Scientist: The target is an antibiotic biosynthesis monooxygenase from Burkholderiales: MPNASASDPAAPVFRVDKFVVPAEALPEVIAQIKRVHTILEKVPGCLRRRVLSQTGGAGEFNVINYIEWASADAIAAAVQLVQQQFEHEGFDPAAFMKQLGVRADMGFYSEV

The starting antibody Fv is: VH: EVQLVESGGGLVQPGGSLRLSCAASGFLVILNQMHWVRQAPGKGLEWVGWIDVYQFSKDYADSVKGRFTISADTSKNTAYLQMNSLRAEDTAVYYCARLLGALNYWGQGTLVTVSS VL: DIQMTQSPSSLSASVGDRVTITCRASQDIDNKLAWYQQKPGKAPKLLIYSASSLQSGVPSRFSGSGSGTDFTLTISSLQPEDFATYYCQQGYSSTYTFGQGTKVEIK

Predicted starting complex, target first:
Amino acid sequence: MPNASASDPAAPVFRVDKFVVPAEALPEVIAQIKRVHTILEKVPGCLRRRVLSQTGGAGEFNVINYIEWASADAIAAAVQLVQQQFEHEGFDPAAFMKQLGVRADMGFYSEV
Amino acid sequence: EVQLVESGGGLVQPGGSLRLSCAASGFLVILNQMHWVRQAPGKGLEWVGWIDVYQFSKDYADSVKGRFTISADTSKNTAYLQMNSLRAEDTAVYYCARLLGALNYWGQGTLVTVSS
Amino acid sequence: DIQMTQSPSSLSASVGDRVTITCRASQDIDNKLAWYQQKPGKAPKLLIYSASSLQSGVPSRFSGSGSGTDFTLTISSLQPEDFATYYCQQGYSSTYTFGQGTKVEIK
């Protein structure tokens, strides 16, 4: 069975966050994800960032945050930067999602 | 290859404090939700709480809320359980665990005894 | 919190017997149910995840079934090494809970 978490620090790691976002909250949720992407753009080893909107299919998730990392080692610096920015702004991601009625399925993946 | 090693257990007086450590190898704490589970002598398993560093989130069992704090040091690949205002009923073997479907791993546990 | 109730709390059985343990959730937990085996002095060992998925390295005599609120662990032919305590655990809510355990004793 493949390792769902990247345990090899040299292997690429993929973060996929899938959201169910109420229609009225879409602009605010997408804007918040893009603000985080702006921070990550400066992190060495953050190779690709995408915000995806559902355009078809029967799946329940209408927004995806996709991040591609060169390795697991790159993630620690990024988490520290995002955490510092959230603390500076007084931003609480869990409260934000709860207040807007967002459900999430979040995880790390490795290519097989 | 995956290994979780708890440490820091011992004897402590009621009302006291103790910090447990969970050193992980074979996977990264920053990529995983880390759990603490305890088992009082002769009793069943009781979930204590979890931390998800990447999501900046934690949750706790009602029995420990306000007294216990889970944290992590990603540079040391280690999770912690800070236990304050300890009571006799907190006496247990404390396990750290990774509980993600098939990716399920437990440490050997560390004994905490709360007694006068 | 979601309450998990196991039945029976203990049982005695002979090698070769079919053993059935049930777990009932206080609310619908979909298939977010795991089964663990624990031997004295050891950490729990995962047997079944997602209600019915057999963990790698676990003998095929173990199986899990159910969804929603009612779940069953079955040992089709009890072996001497299966003497242990068994726990169910829900991972549906953010606050995880375990059943109280079922002790399986060999006659």

Colleague: All structures and binding outcomes here are computed, not measured.

Scientist: Numbering each chain sequentially, the first trial puts phenylalanine in place of heavy Asn32, which grazes target Ser5, and glutamate in place of heavy Gln33, which has no steady contact. What is the net effect?

Colleague: A predicted gain in binding, so both edits stay. Neither new residue touches the target steadily, leaving the gain unexplained.

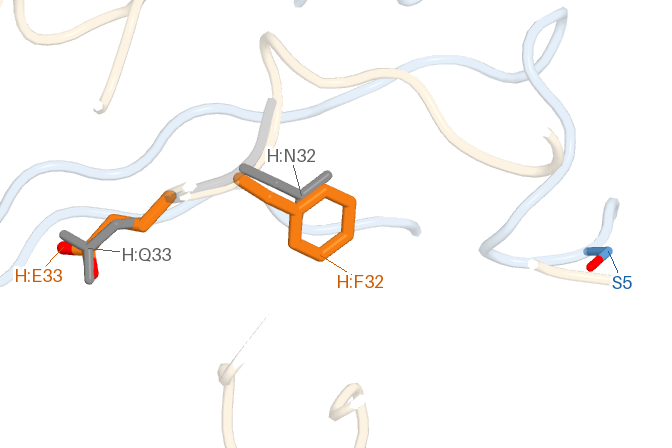
Heavy Phe32 and Glu33 with target Ser5; old side chains are gray, new ones orange and target residues blue. Each close-up shows one of several predicted models, with close polar atoms joined by dashes; a bond that most other predictions lack is treated as absent in the text.

Scientist: Should I prioritize lysine in place of heavy Gln55 with isoleucine in place of heavy Phe56? Gln55 meets target Met106, and Phe56 lies against target Val79, Val82, Gln83 and Phe86.

Colleague: No, predicted binding falls far below the best design so far. No reliable bound structure emerges. Lysine's charge may suit this site poorly, but the pair doesn't isolate it.

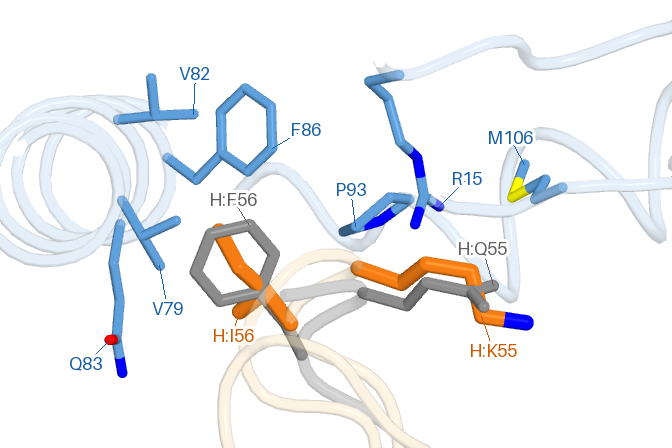
Heavy Lys55 and Ile56 with target Arg15, Val79, Phe86 and Met106.

Scientist: Is valine in place of heavy Leu31 favourable alongside asparagine in place of heavy Tyr54? Both originals touch target Phe108, and Tyr54 also meets target Arg15, Ile75 and Val79.

Colleague: Strongly unfavourable, the predictions say, and the pose is uncertain. Both side chains shrink, probably leaving a largely hydrophobic patch poorly covered.

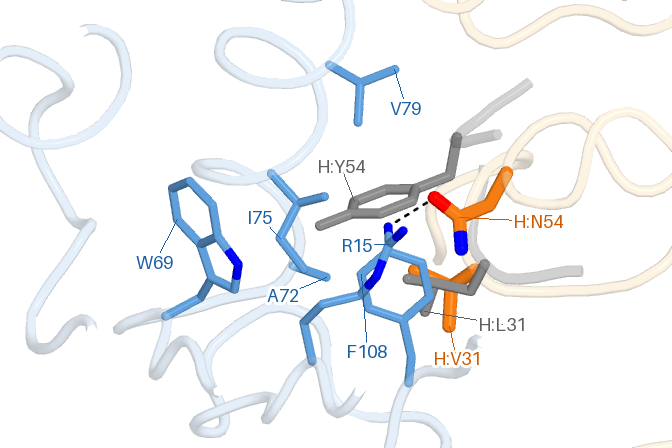
Heavy Val31 and Asn54 with target Arg15, Ile75 and Phe108.

Scientist: What is the net effect of valine in place of both heavy Tyr54 and heavy Phe56, the rings sharing target Val79?

Colleague: A large predicted loss, with no dependable pose. Valine is hydrophobic, but perhaps too short to span the surface those rings cover.

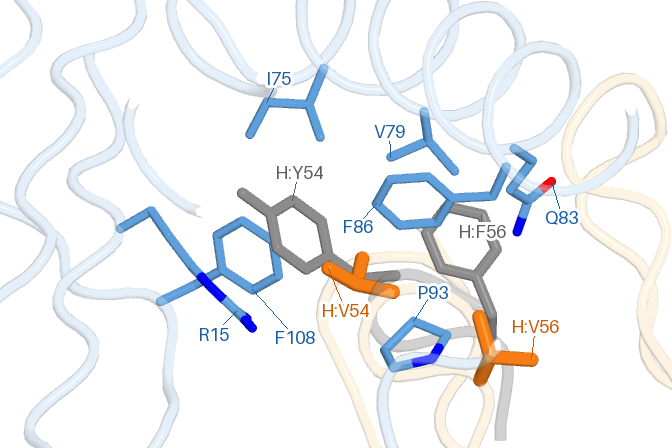
Heavy Val54 and Val56 with target Ile75, Val79, Phe86 and Phe108.

Scientist: Should I prioritize glutamine in place of heavy Leu31 and arginine in place of heavy Tyr54, the pair on target Phe108?

Colleague: No, expected binding drops sharply, and the placement is unresolved. Burying polar groups is costly, and arginine may also repel target Arg15.

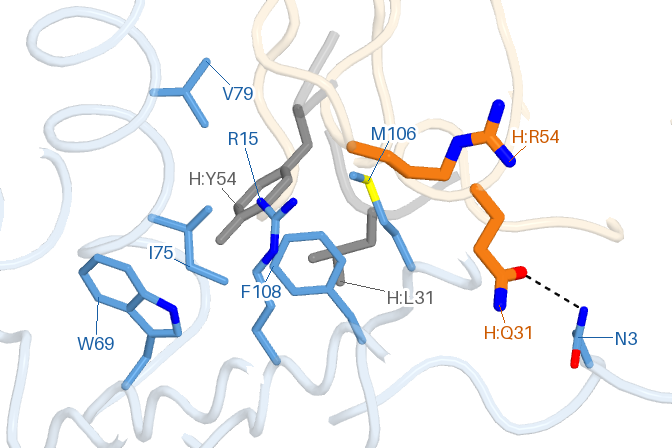
Heavy Gln31 and Arg54 with target Arg15, Ile75 and Phe108.

Scientist: Is lysine in place of heavy Ile30 favourable with serine in place of heavy Gln55? Ile30 rests on target Ile75, Ala76 and Val79, and Gln55 on target Met106.

Colleague: Very unfavourable in the prediction, with no convincing pose. That nonpolar helix face offers little to offset a charge, though serine may contribute.

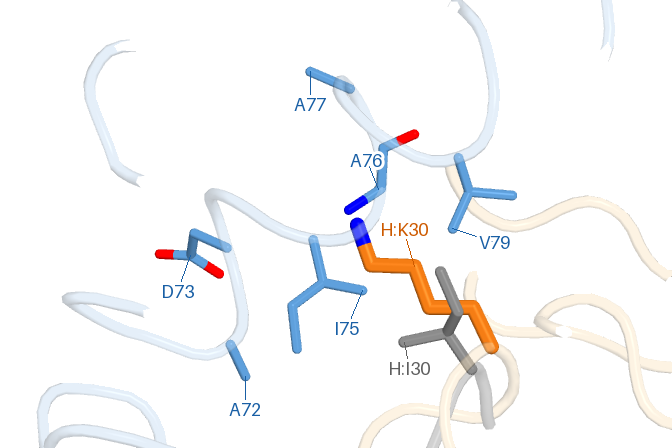
Heavy Lys30, overlaid on the earlier design's pose, with target Ile75, Ala76 and Val79.

Scientist: What is the net effect of isoleucine in place of heavy Phe56, on the target's Val79 to Phe86 stretch, plus aspartate in place of heavy Asn104, which lacks steady contact?

Colleague: A predicted gain, and both edits join the best design so far. Ile56 keeps the same partners, while Asp104 has no steady ones. Heavy Tyr54 leaves target Val79 to pack against and hydrogen-bond with target Trp69, and heavy Leu28 leaves target Ala72. That resettling may help. Since isoleucine is tolerated here, heavy Lys55 looks the likelier cause of the earlier loss.

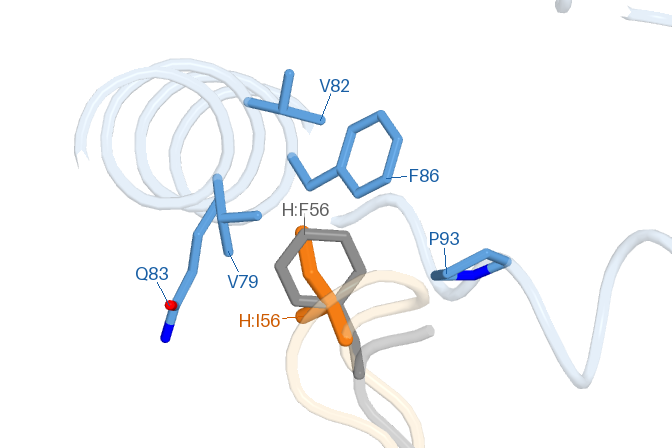
Heavy Ile56 with target Val79, Val82, Gln83 and Phe86.

Scientist: Should I prioritize arginine in place of heavy Leu28, now against target Pro9, with proline in place of heavy Leu31, against target Phe108?

Colleague: No, modelled binding falls steeply, without a trustworthy pose. Proline may distort the loop and sacrifice leucine's packing, but arginine's share is unknown.

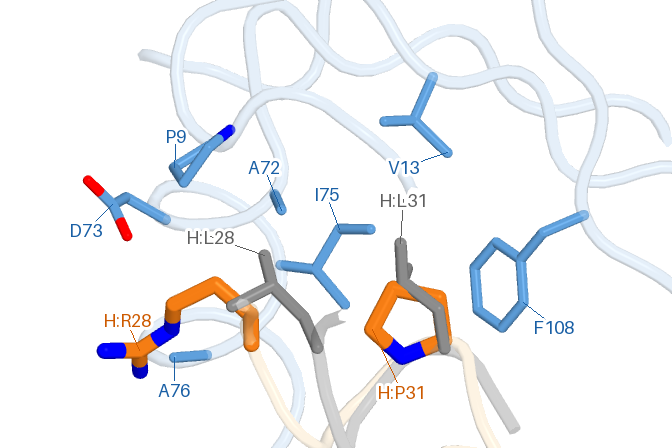
Heavy Arg28 and Pro31 with target Pro9, Asp73 and Phe108.

Scientist: Is tyrosine in place of heavy Ile56 favourable with glutamate in place of light Tyr92? Ile56 covers the target helix from Val79 to Phe86, and Tyr92 brushes target Arg103.

Colleague: Predicted to be highly unfavourable. Tyr56 hydrogen-bonds to the backbone of target Val79 and Gln83 but loses Val82 and Phe86. Heavy Tyr54 loses target Trp69, and light Glu92 finds no steady partner. The new hydrogen bonds apparently cannot repay the lost packing.

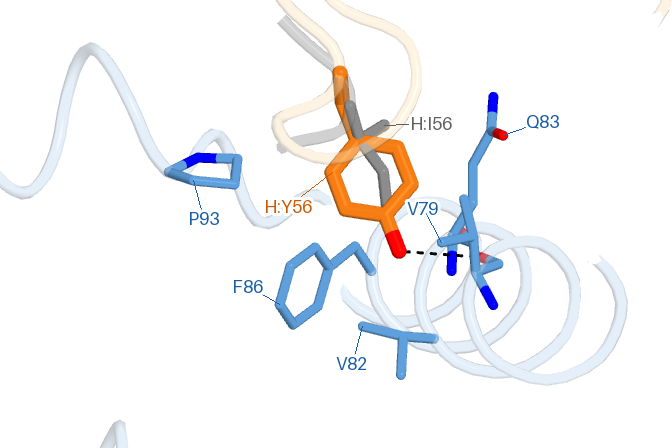
Heavy Tyr56 with target Val79, Val82, Gln83 and Phe86.

Scientist: What is the net effect of aspartate in place of heavy Gln55, on target Met106, and phenylalanine in place of heavy Ile56, on that same helix?

Colleague: A predicted loss. Asp55 only skims target Arg15 and Met106. Phe56 keeps the helix contacts, but heavy Tyr54 again trades target Trp69 for Val79. A ring at heavy 56 may hinder the Trp69 contact.

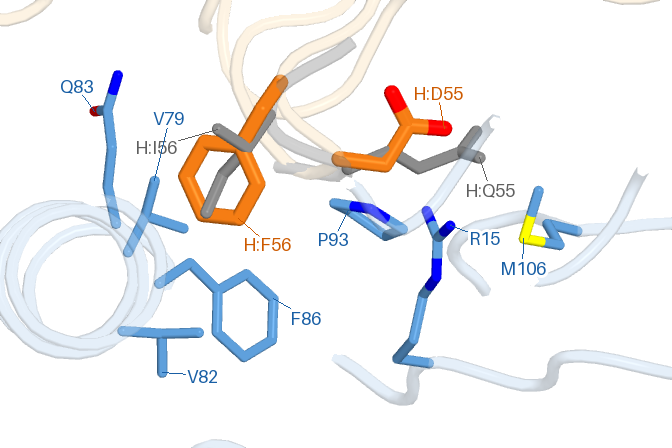
Heavy Asp55 and Phe56 with target Arg15, Val79, Phe86 and Met106.

Scientist: Should I prioritize isoleucine in place of heavy Leu28, beside target Pro9, and lysine in place of heavy Tyr54, which meets target Arg15, Trp69, Ile75 and Phe108?

Colleague: No, predicted binding is far weaker, with no settled pose. Losing tyrosine's ring and hydroxyl is the likelier cause, as every variant lacking it fares badly.

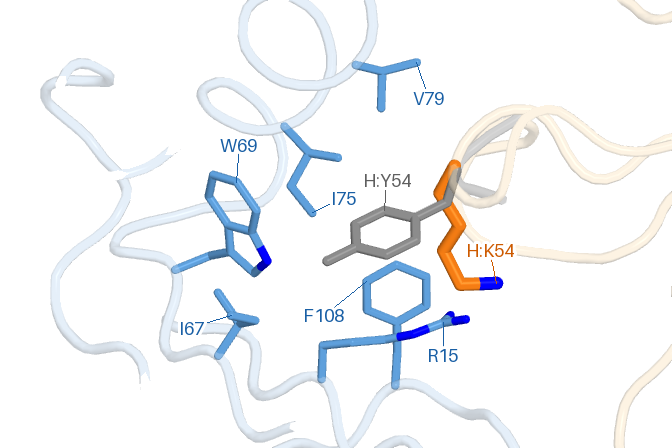
Heavy Lys54, overlaid on the earlier design's pose, with target Arg15, Trp69, Ile75 and Phe108.

Scientist: Is lysine in place of heavy Leu28 favourable with isoleucine in place of heavy Val53? Leu28 touches target Pro9, and Val53 just reaches target Val79.

Colleague: Favourable, as predicted binding rises, and both edits are kept. Lys28 lies against target Ala72 and forms a salt bridge with Asp73, while Ile53 still only grazes Val79. The charge pairing plausibly helps, though it isn't isolated.

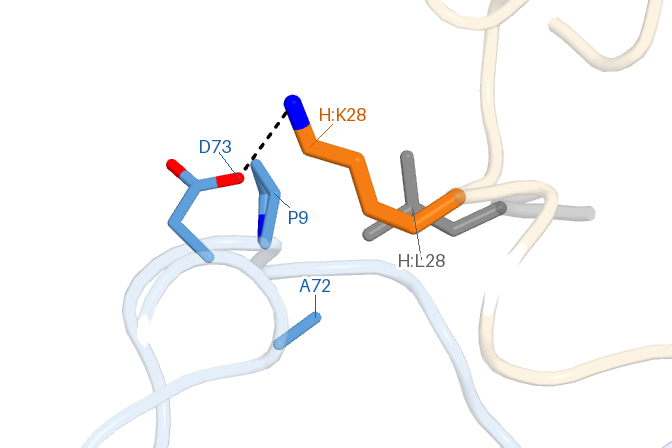
Heavy Lys28 with target Pro9, Ala72 and Asp73.

Scientist: What is the net effect of alanine in place of heavy Leu31, now touching target Ala72 and Phe108, with threonine in place of light Ser56, which brushes target Asn3?

Colleague: A large predicted loss. Ala31 retains only Phe108, and light Thr56 has no steady contact. Leucine's reach probably matters for bridging helix and strand.

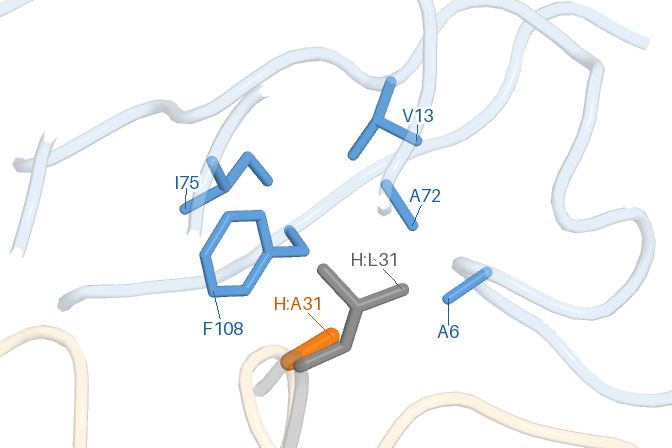
Heavy Ala31 with target Ala72, Ile75 and Phe108.

Scientist: Should I prioritize proline in place of heavy Lys28, on target Ala72 and Asp73, with alanine in place of heavy Gln55, on target Met106?

Colleague: No particular reason; predicted binding is about the same, so the best design so far stands. Pro28 keeps Ala72 without the salt bridge, and Ala55 lightly touches target Arg15, Pro93 and Met106. Neither the bridge nor the glutamine seems essential, unless the edits offset each other.

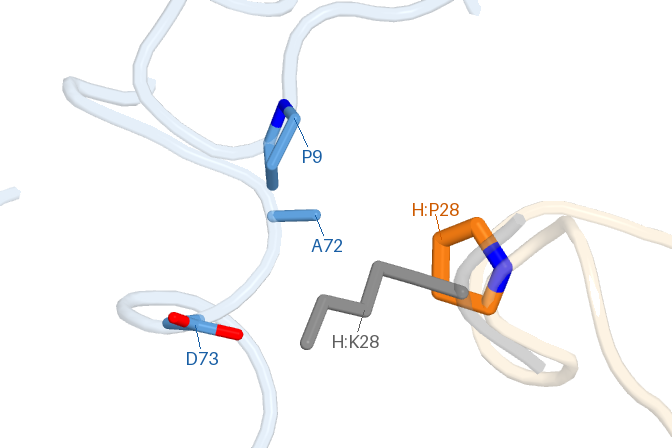
Heavy Pro28 with target Pro9, Ala72 and Asp73.

Scientist: Is valine in place of heavy Ile30, on target Ile75 and Ala76, favourable with glutamine in place of light Ser56, near target Asn3?

Colleague: Unfavourable, by prediction. Val30 keeps only Ile75, and light Gln56 merely brushes Asn3. Heavy Thr74 picks up target Ala76, but heavy Ile56 loses target Val79. The shorter valine may loosen packing along the helix.

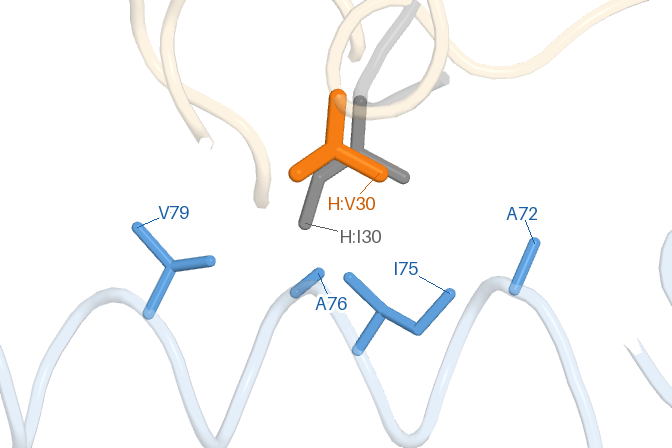
Heavy Val30 with target Ile75, Ala76 and Val79.

Scientist: Which design is best overall?

Colleague: The one carrying heavy Lys28, Phe32, Glu33, Ile53, Ile56 and Asp104. It is predicted to bind far better than the start, with moderate confidence in its interface: VH: EVQLVESGGGLVQPGGSLRLSCAASGFKVILFEMHWVRQAPGKGLEWVGWIDIYQISKDYADSVKGRFTISADTSKNTAYLQMNSLRAEDTAVYYCARLLGALDYWGQGTLVTVSS VL: DIQMTQSPSSLSASVGDRVTITCRASQDIDNKLAWYQQKPGKAPKLLIYSASSLQSGVPSRFSGSGSGTDFTLTISSLQPEDFATYYCQQGYSSTYTFGQGTKVEIK

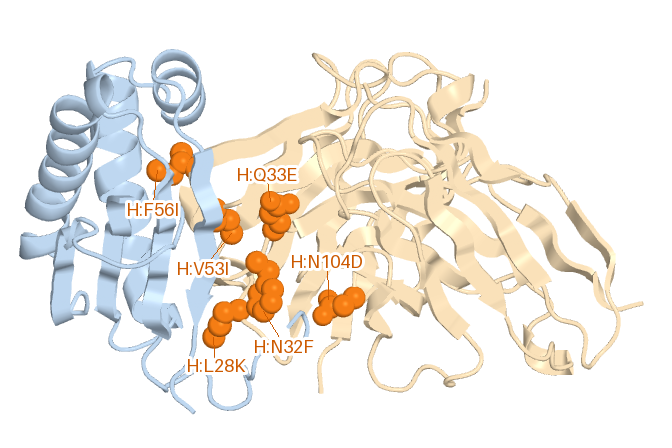
The whole final complex, with target pale blue, binder pale orange and side chains changed from the start as orange spheres.

Scientist: What does this target want from a binder?

Colleague: The predictions favor hydrophobic packing from the first two heavy-chain binding loops. That means Ile30 on target Ile75 and Ala76, Leu31 between target Ala72 and Phe108, and Tyr54 against target Arg15, Trp69, Ile75 and Phe108. Heavy 56 needs a sizeable nonpolar side chain along target Val79 to Phe86, with isoleucine seemingly preferred to a ring.

Heavy 28 and 55 look more flexible: Lys28 pairs with target Asp73 and Gln55 covers target Met106, but proline and alanine together do about as well. Light Tyr49 and Gln55 add contacts with target Pro2 and Asn3.

With the caveat that every edit comes paired, the predictions argue against shortening heavy 30, 31 or 54, making them charged or more polar, or putting a charge at heavy 55.